# Nanobody mutations against toxin HicA

Target, toxin HicA: MPKLRPEKPTEVIRKLRQLGFEGPFGGGRHPVMRRPQTGKKISVPMHKGQDLPIGTLRAILRAVGISIEEWAKL

Starting nanobody, numbered sequentially along its chain: EVQLVESGGGLVQPGRSLTLSCAASGFEIWIADSGWYRQAPGKQRELVAAIFLGQTNYADSVKGRFTISRDNAKNSIYLQMNSLRPEDTALYYCAATLRFGKPRTYWGQGTQVTVSS

In silico complex, binder last:
């Protein structure tokens, strides 16, 4: 079974784009990814040189409505 | 090449049930916005049910009677149609929109559902 691990912000952005999100918008430490079909917005907190921690990833997956198994396939 | 193939249509009596199937090839169905549409003669095609990840949406006329589902292992979506009515008579289409890059919507050829006493 796949387990959630810290991931680079660039990898998270790439996966969100596969799910139809655009962005990031807003720049800086609080960029937002937006799904045009629904207007759904996901904040992708970024701190220079840091992977997104598991807690942040779990929140993103919950907001998207995607399982860890599905996320791991991206 | 992307293909969607519907099956399961037929002639049924009012109040009965029917299950439509849509098998996808050329892409993985779980990543798409997918669903079922129907078109009765002389009418515009209308959304019946849609599914994306864990989210579903239904036309008001079918809520509580129809259920959309997805089986990722079979790369398919389904429409369980209960308590069928004559007004459900239509050609039912499977559709999937892939939003990776420029959005593209793919359609099946349709399967006929006829509800008649």
């Amino acid at each position: 079974m796949p387990k959630l691990r810290p991931e680079k912000p660039t990898e998270v952005i790439r996966k969100l784009r596969q799910l139809g999100f655009e962005g990031p918008f807003g720049g800086g430490r609080h960029p937002v990814m937006r799904r045009p079909q629904t207007g759904k917005k996901i904040s992708v907190p970024m701190h220079k040189g840091q992977d997104l921690p598991i807690g942040t990833l779990r929140a993103i997956l919950r907001a998207v409505g995607i399982s860890i198994e599905e996320w791991a396939k991206l | 090449e992307v293909q969607l193939v519907e099956s399961g249509g037929g002639l049924v009596q009012p109040g009965r049930s029917l299950t439509l199937s849509c098998a996808a090839s050329g892409f993985e169905i779980w990543i798409a916005d997918s669903g079922w549409y129907r078109q009765a003669p002389g009418k515009q095609r209308e959304l019946v049910a849609a599914i994306f990840l864990g989210q579903t949406n239904y036309a008001d006329s079918v809520k509580g009677r129809f259920t959309i589902s997805r089986d990722n292992a079979k790369n398919s979506i389904y429409l369980q149609m209960n308590s069928l009515r004559p007004e459900d008579t239509a050609l039912y289409y499977c559709a999937a929109t892939l939003r990776f890059g420029k959005p593209r919507t793919y359609w099946g050829q349709g399967t006929q559902v006829t509800v008649s006493s």

All structures and binding outcomes here are computed predictions, and none has been checked by experiment.

## The CDR1 and CDR3 loops

What does Trp30Pro, in the binder's CDR1, do to binding?

Prediction: It impairs binding. Neither this mutant nor its parent, the starting design, is placed reliably on HicA, so contacts cannot explain the result. Proline removes an aromatic ring and restricts the backbone, and either could matter.

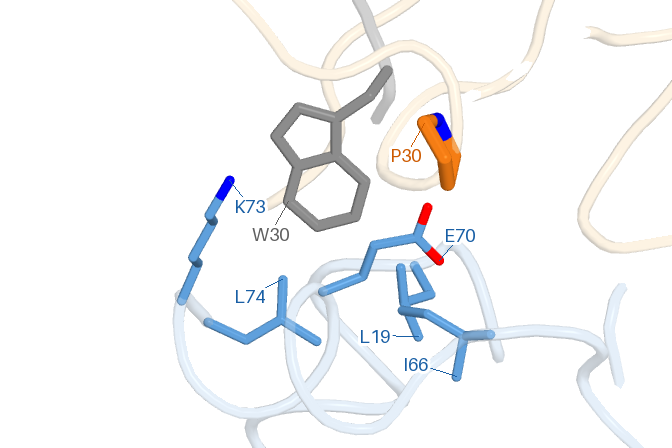
Trp30Pro is shown with the old side chain in gray, the new one in orange, and target Leu19, Ile66, Glu70, Lys73 and Leu74 in blue. These views use one predicted model apiece and draw its polar contacts as dashes; some don't hold up in repeat predictions, and the text doesn't count them.

How does Trp30His fare at the same position?

Prediction: Binding is impaired, and the docking remains uncertain. Histidine keeps a ring but is smaller and more polar, so it may offer too little hydrophobic surface.

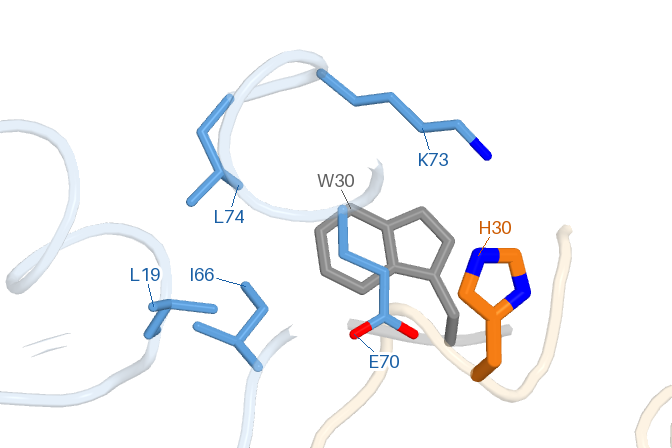
Trp30His is shown with target Leu19, Ile66, Glu70, Lys73 and Leu74.

What follows from Arg99Leu in the binder's CDR3?

Prediction: The mutation impairs binding. A branched hydrocarbon replaces a long, positively charged side chain, but there is no dependable complex in which to trace the effect.

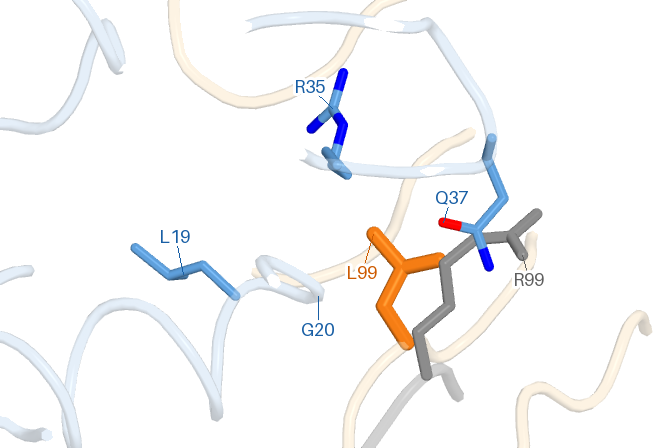
Arg99Leu appears with target Leu19, Gly20, Arg35 and Gln37.

Does Asp33Asn, in the binder's CDR1, change binding?

Prediction: Yes, it impairs binding. Asparagine has nearly the shape of aspartate without its charge. This suggests that the charge is useful, although neither design docks clearly.

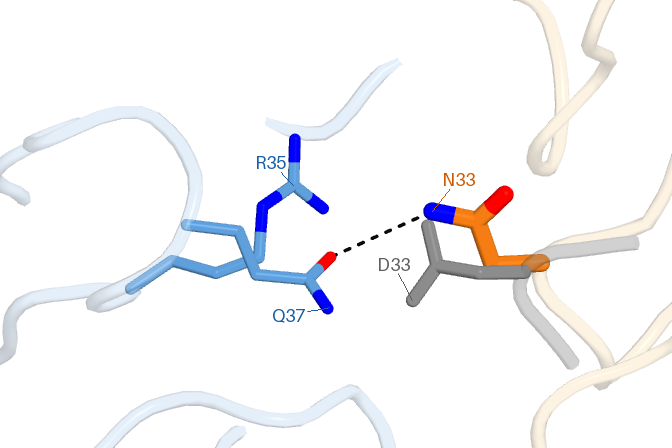
Asp33Asn is drawn with target Arg35 and Gln37.

What about Asp33Trp?

Prediction: Tryptophan also impairs binding. The mutant's placement is unresolved, so the lost charge and added bulk are only possible causes.

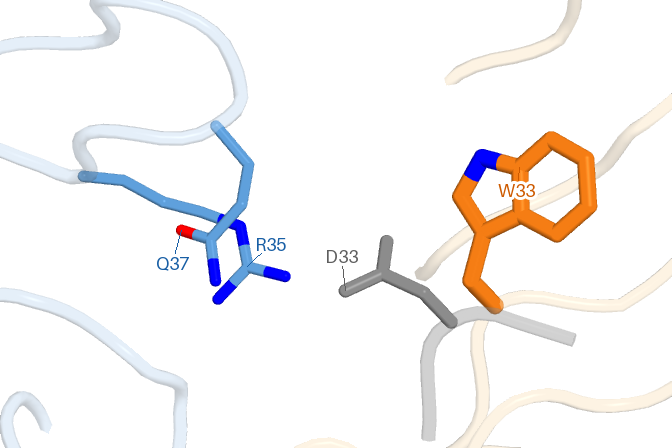
Asp33Trp is drawn with target Arg35 and Gln37.

## Aliphatic side chains in CDR2 and CDR1

How does the binder respond to Leu53Val in CDR2?

Prediction: Its binding is impaired. Valine is still hydrophobic but one carbon shorter, and may reach less well toward a partner. No trustworthy contacts are available to test that idea.

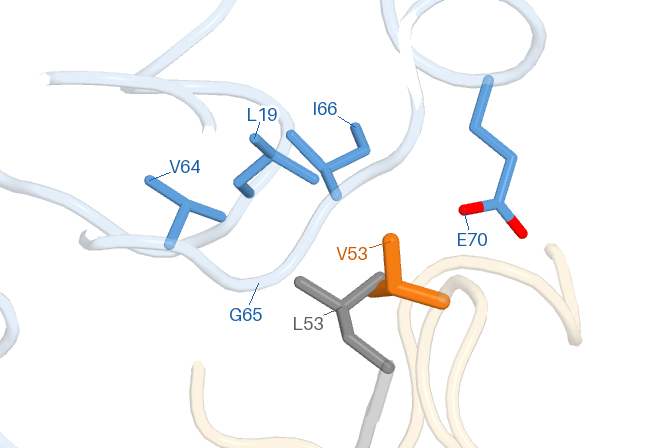
Leu53Val appears with target Leu19, Val64, Gly65, Ile66 and Glu70.

What is the effect of Ile31Asn in the binder's CDR1?

Prediction: It impairs binding. A polar amide replaces a hydrocarbon of similar size, perhaps costing hydrophobic packing, though the binding orientation is still unsettled.

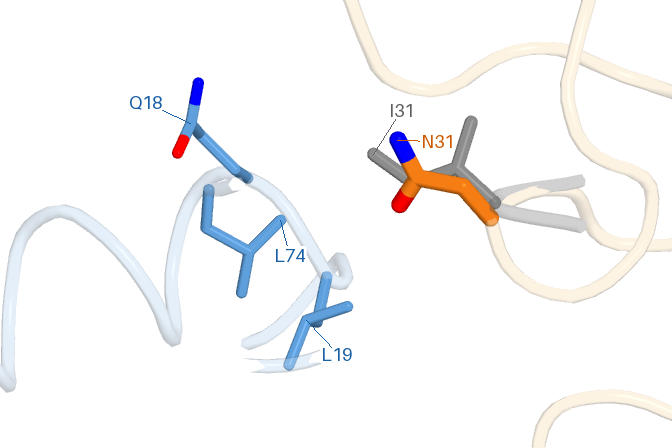
Ile31Asn is shown with target Gln18, Leu19 and Leu74.

And what does Ile31Tyr do?

Prediction: Binding is again impaired, with no reliable complex. Taken with the asparagine result, this hints that the position prefers a nonpolar side chain of moderate size.

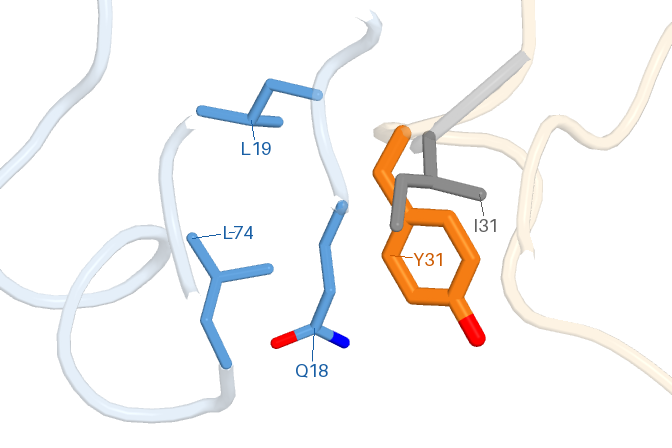
Ile31Tyr is shown with target Gln18, Leu19 and Leu74.

## CDR3 and the aspartate of CDR1

How does Arg99Lys, in the binder's CDR3, compare with the parent?

Prediction: Lysine impairs binding, so the starting design remains the parent. Positive charge alone apparently cannot stand in for arginine, but the docking is too uncertain to say why.

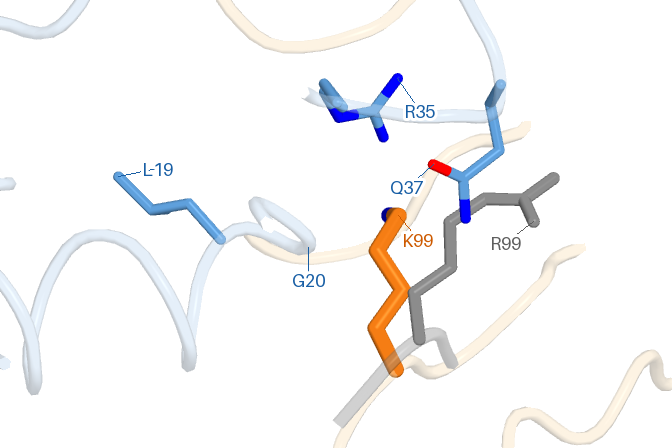
Arg99Lys appears with target Leu19, Gly20, Arg35 and Gln37.

What happens with Phe100Ala, one residue further along CDR3?

Prediction: Binding improves, and this mutant becomes the parent. Whereas the starting design has no settled placement, the mutant docks confidently, with binder Ala100 resting against Gln18 in a target helix. A methyl group may be easier to accommodate in this background, but without contacts for the phenylalanine, a clash cannot be assumed.

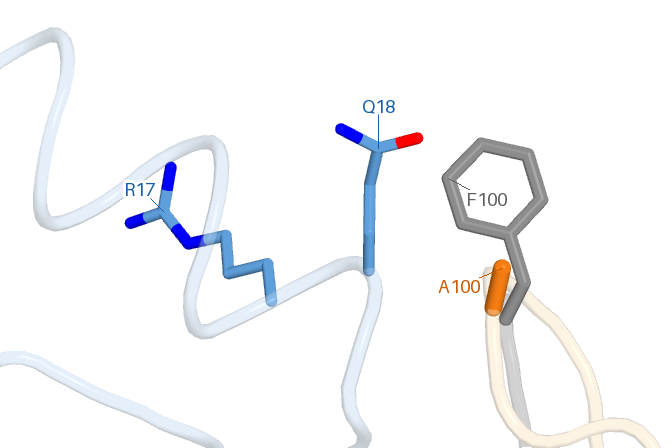
Phe100Ala is drawn with target Arg17 and Gln18.

With Ala100 in the binder, what does Asp33Leu in CDR1 do?

Prediction: It severely impairs binding. In the parent, binder Asp33 forms a salt bridge with Arg35 on a target strand. Leucine cannot pair with that charge, and the mutant no longer docks reliably. All three replacements at this position remove the carboxylate, which points to it as the important feature.

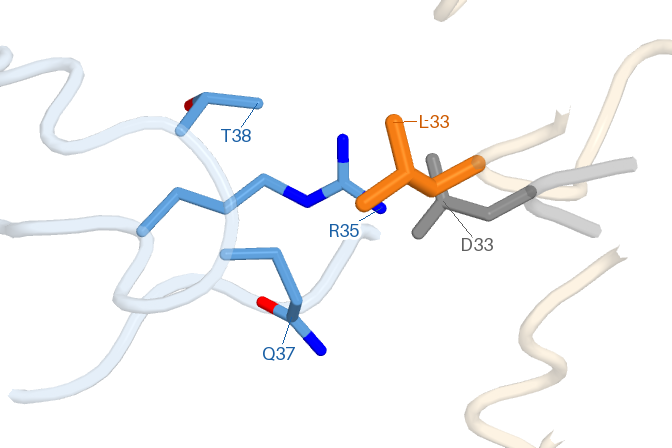
Asp33Leu is shown with target Arg35, Gln37 and Thr38.

How does Arg99Ile in the binder's CDR3 fare?

Prediction: Binding is greatly impaired. The parent's Arg99 lies against target Gln37 and close to the like charge of target Arg35. Isoleucine removes that potential repulsion, yet the complex becomes uncertain. Branching near the backbone might suit this loop poorly, though the contacts do not establish a cause.

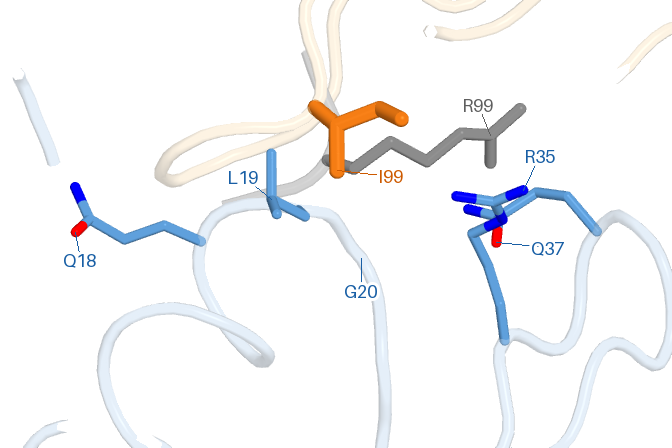
Arg99Ile appears with target Gln18, Leu19, Gly20, Arg35 and Gln37.

What does Arg99Ala do in the same parent?

Prediction: Binding is essentially unchanged, and the binder keeps Arg99. Alanine still touches target Gln37 and puts no charge near target Arg35, while binder Ile31 gains contact with target Leu19. Arginine therefore seems dispensable here, so its loss alone is unlikely to explain the isoleucine result.

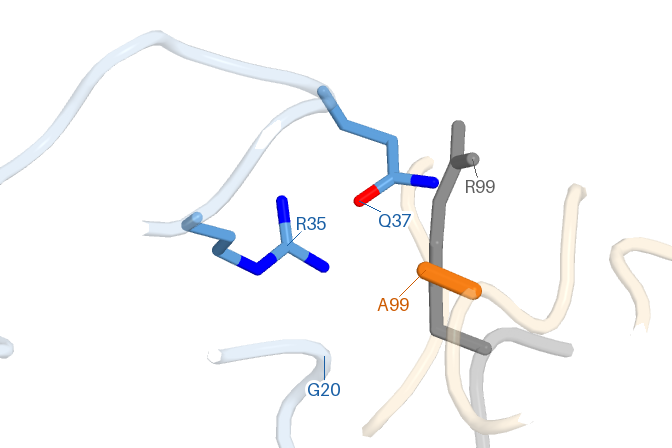
Arg99Ala appears with target Gly20, Arg35 and Gln37.

## The target's Gly65 loop and helical surfaces

What is the effect of Gly54Asn in the binder's CDR2?

Prediction: It improves binding and is carried into the new parent. Binder Gly54 only grazes target Gly65, whereas Asn54 packs against it and forms a hydrogen bond between the two backbones. Since that bond does not use the side-chain amide, asparagine may help by steadying the loop in a closer position.

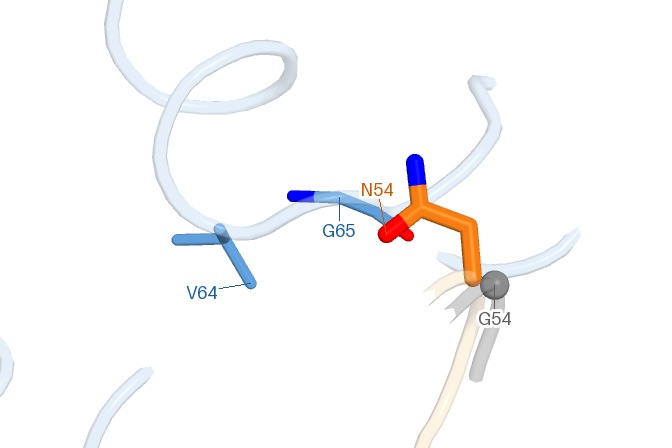
Gly54Asn is drawn with target Val64 and Gly65.

How does this parent respond to Trp30Arg in CDR1?

Prediction: The mutation sharply impairs binding. Binder Trp30 rests on target Glu70, Lys73 and Leu74, but with arginine no dependable placement remains. Although arginine could in principle pair with the glutamate, this patch may mainly offer hydrocarbon surface, from the leucine and the stems of the charged side chains.

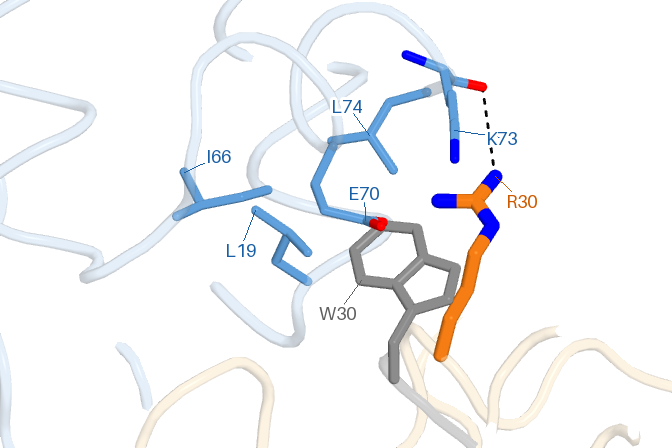
Trp30Arg is shown with target Leu19, Ile66, Glu70, Lys73 and Leu74.

What about Trp30Phe?

Prediction: Binding improves greatly, making this mutant the parent. Binder Phe30 meets target Glu70, Lys73 and Leu74, just as tryptophan does. Elsewhere, binder Leu53 gains packing against target Val64, while binder Gln55 loses its hydrogen bond to that residue's backbone. A compact, nonpolar ring may let the loops settle more snugly, a combination that proline, histidine and arginine do not offer in aromatic form.

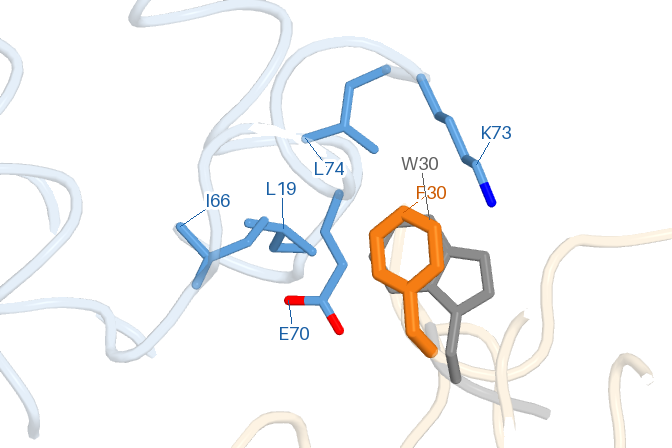
Trp30Phe is shown with target Leu19, Ile66, Glu70, Lys73 and Leu74.

What does Ala100Tyr in the binder's CDR3 do?

Prediction: Binding stays about the same, and the parent keeps alanine. Tyrosine retains the contact with target Gln18 and also reaches target Arg17, while binder Ile31 shifts from target Leu19 to Leu74. The added contact brings no clear benefit, but a large ring is tolerated in this background, so size alone does not readily explain Phe100Ala.

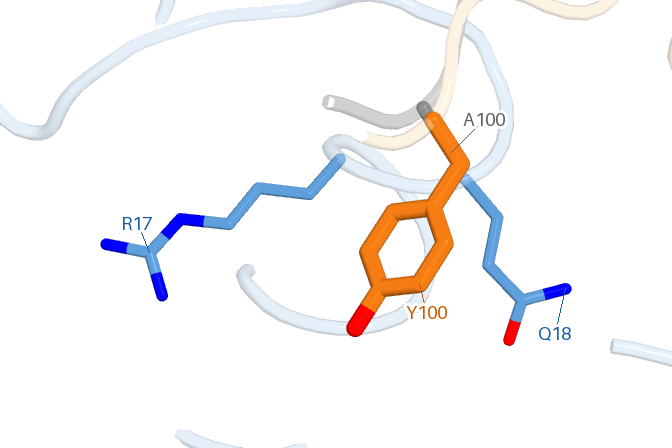
Ala100Tyr is drawn with target Arg17 and Gln18.

## The whole interface

The best design overall carries Trp30Phe, Gly54Asn and Phe100Ala. Its interface is modelled confidently, and its predicted binding is greatly improved over the start.

Final nanobody: EVQLVESGGGLVQPGRSLTLSCAASGFEIFIADSGWYRQAPGKQRELVAAIFLNQTNYADSVKGRFTISRDNAKNSIYLQMNSLRPEDTALYYCAATLRAGKPRTYWGQGTQVTVSS

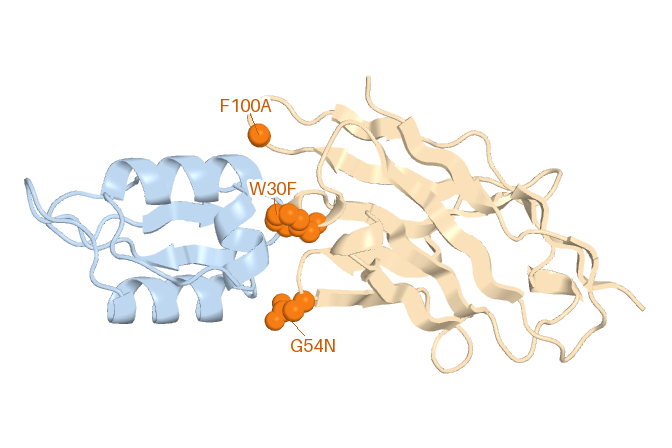
The final complex is shown with HicA in pale blue, the binder in pale orange and the side chains that differ from the start as orange spheres.

In the binder's CDR1, the predictions favor a compact hydrophobic aromatic, Phe30, against target Glu70, Lys73 and Leu74. They also favor aliphatic Ile31 against target Leu19, and negatively charged Asp33 opposite target Arg35.

In CDR2, they favor Leu53 across target Val64, Gly65 and Ile66, and Asn54 against target Gly65. That packing persists in the final model, although the backbone hydrogen bond is not evident there. Binder Phe52 touches target Leu19 and Arg35, while framework residues Arg70 and Asn72 engage target Glu70 through a salt bridge and a hydrogen bond, respectively. No mutant tests these three positions.

CDR3 allows some choice. Binder Arg99 packs against and hydrogen-bonds to target Gln37, though alanine performs similarly in an earlier parent. At binder position 100, either alanine or tyrosine suits target Gln18.

The predictions argue most strongly against arginine at binder position 30, leucine at 33 and isoleucine at 99. With less structural support, they also disfavor proline or histidine at 30, asparagine or tyrosine at 31, asparagine or tryptophan at 33, valine at 53, leucine or lysine at 99, and phenylalanine at 100.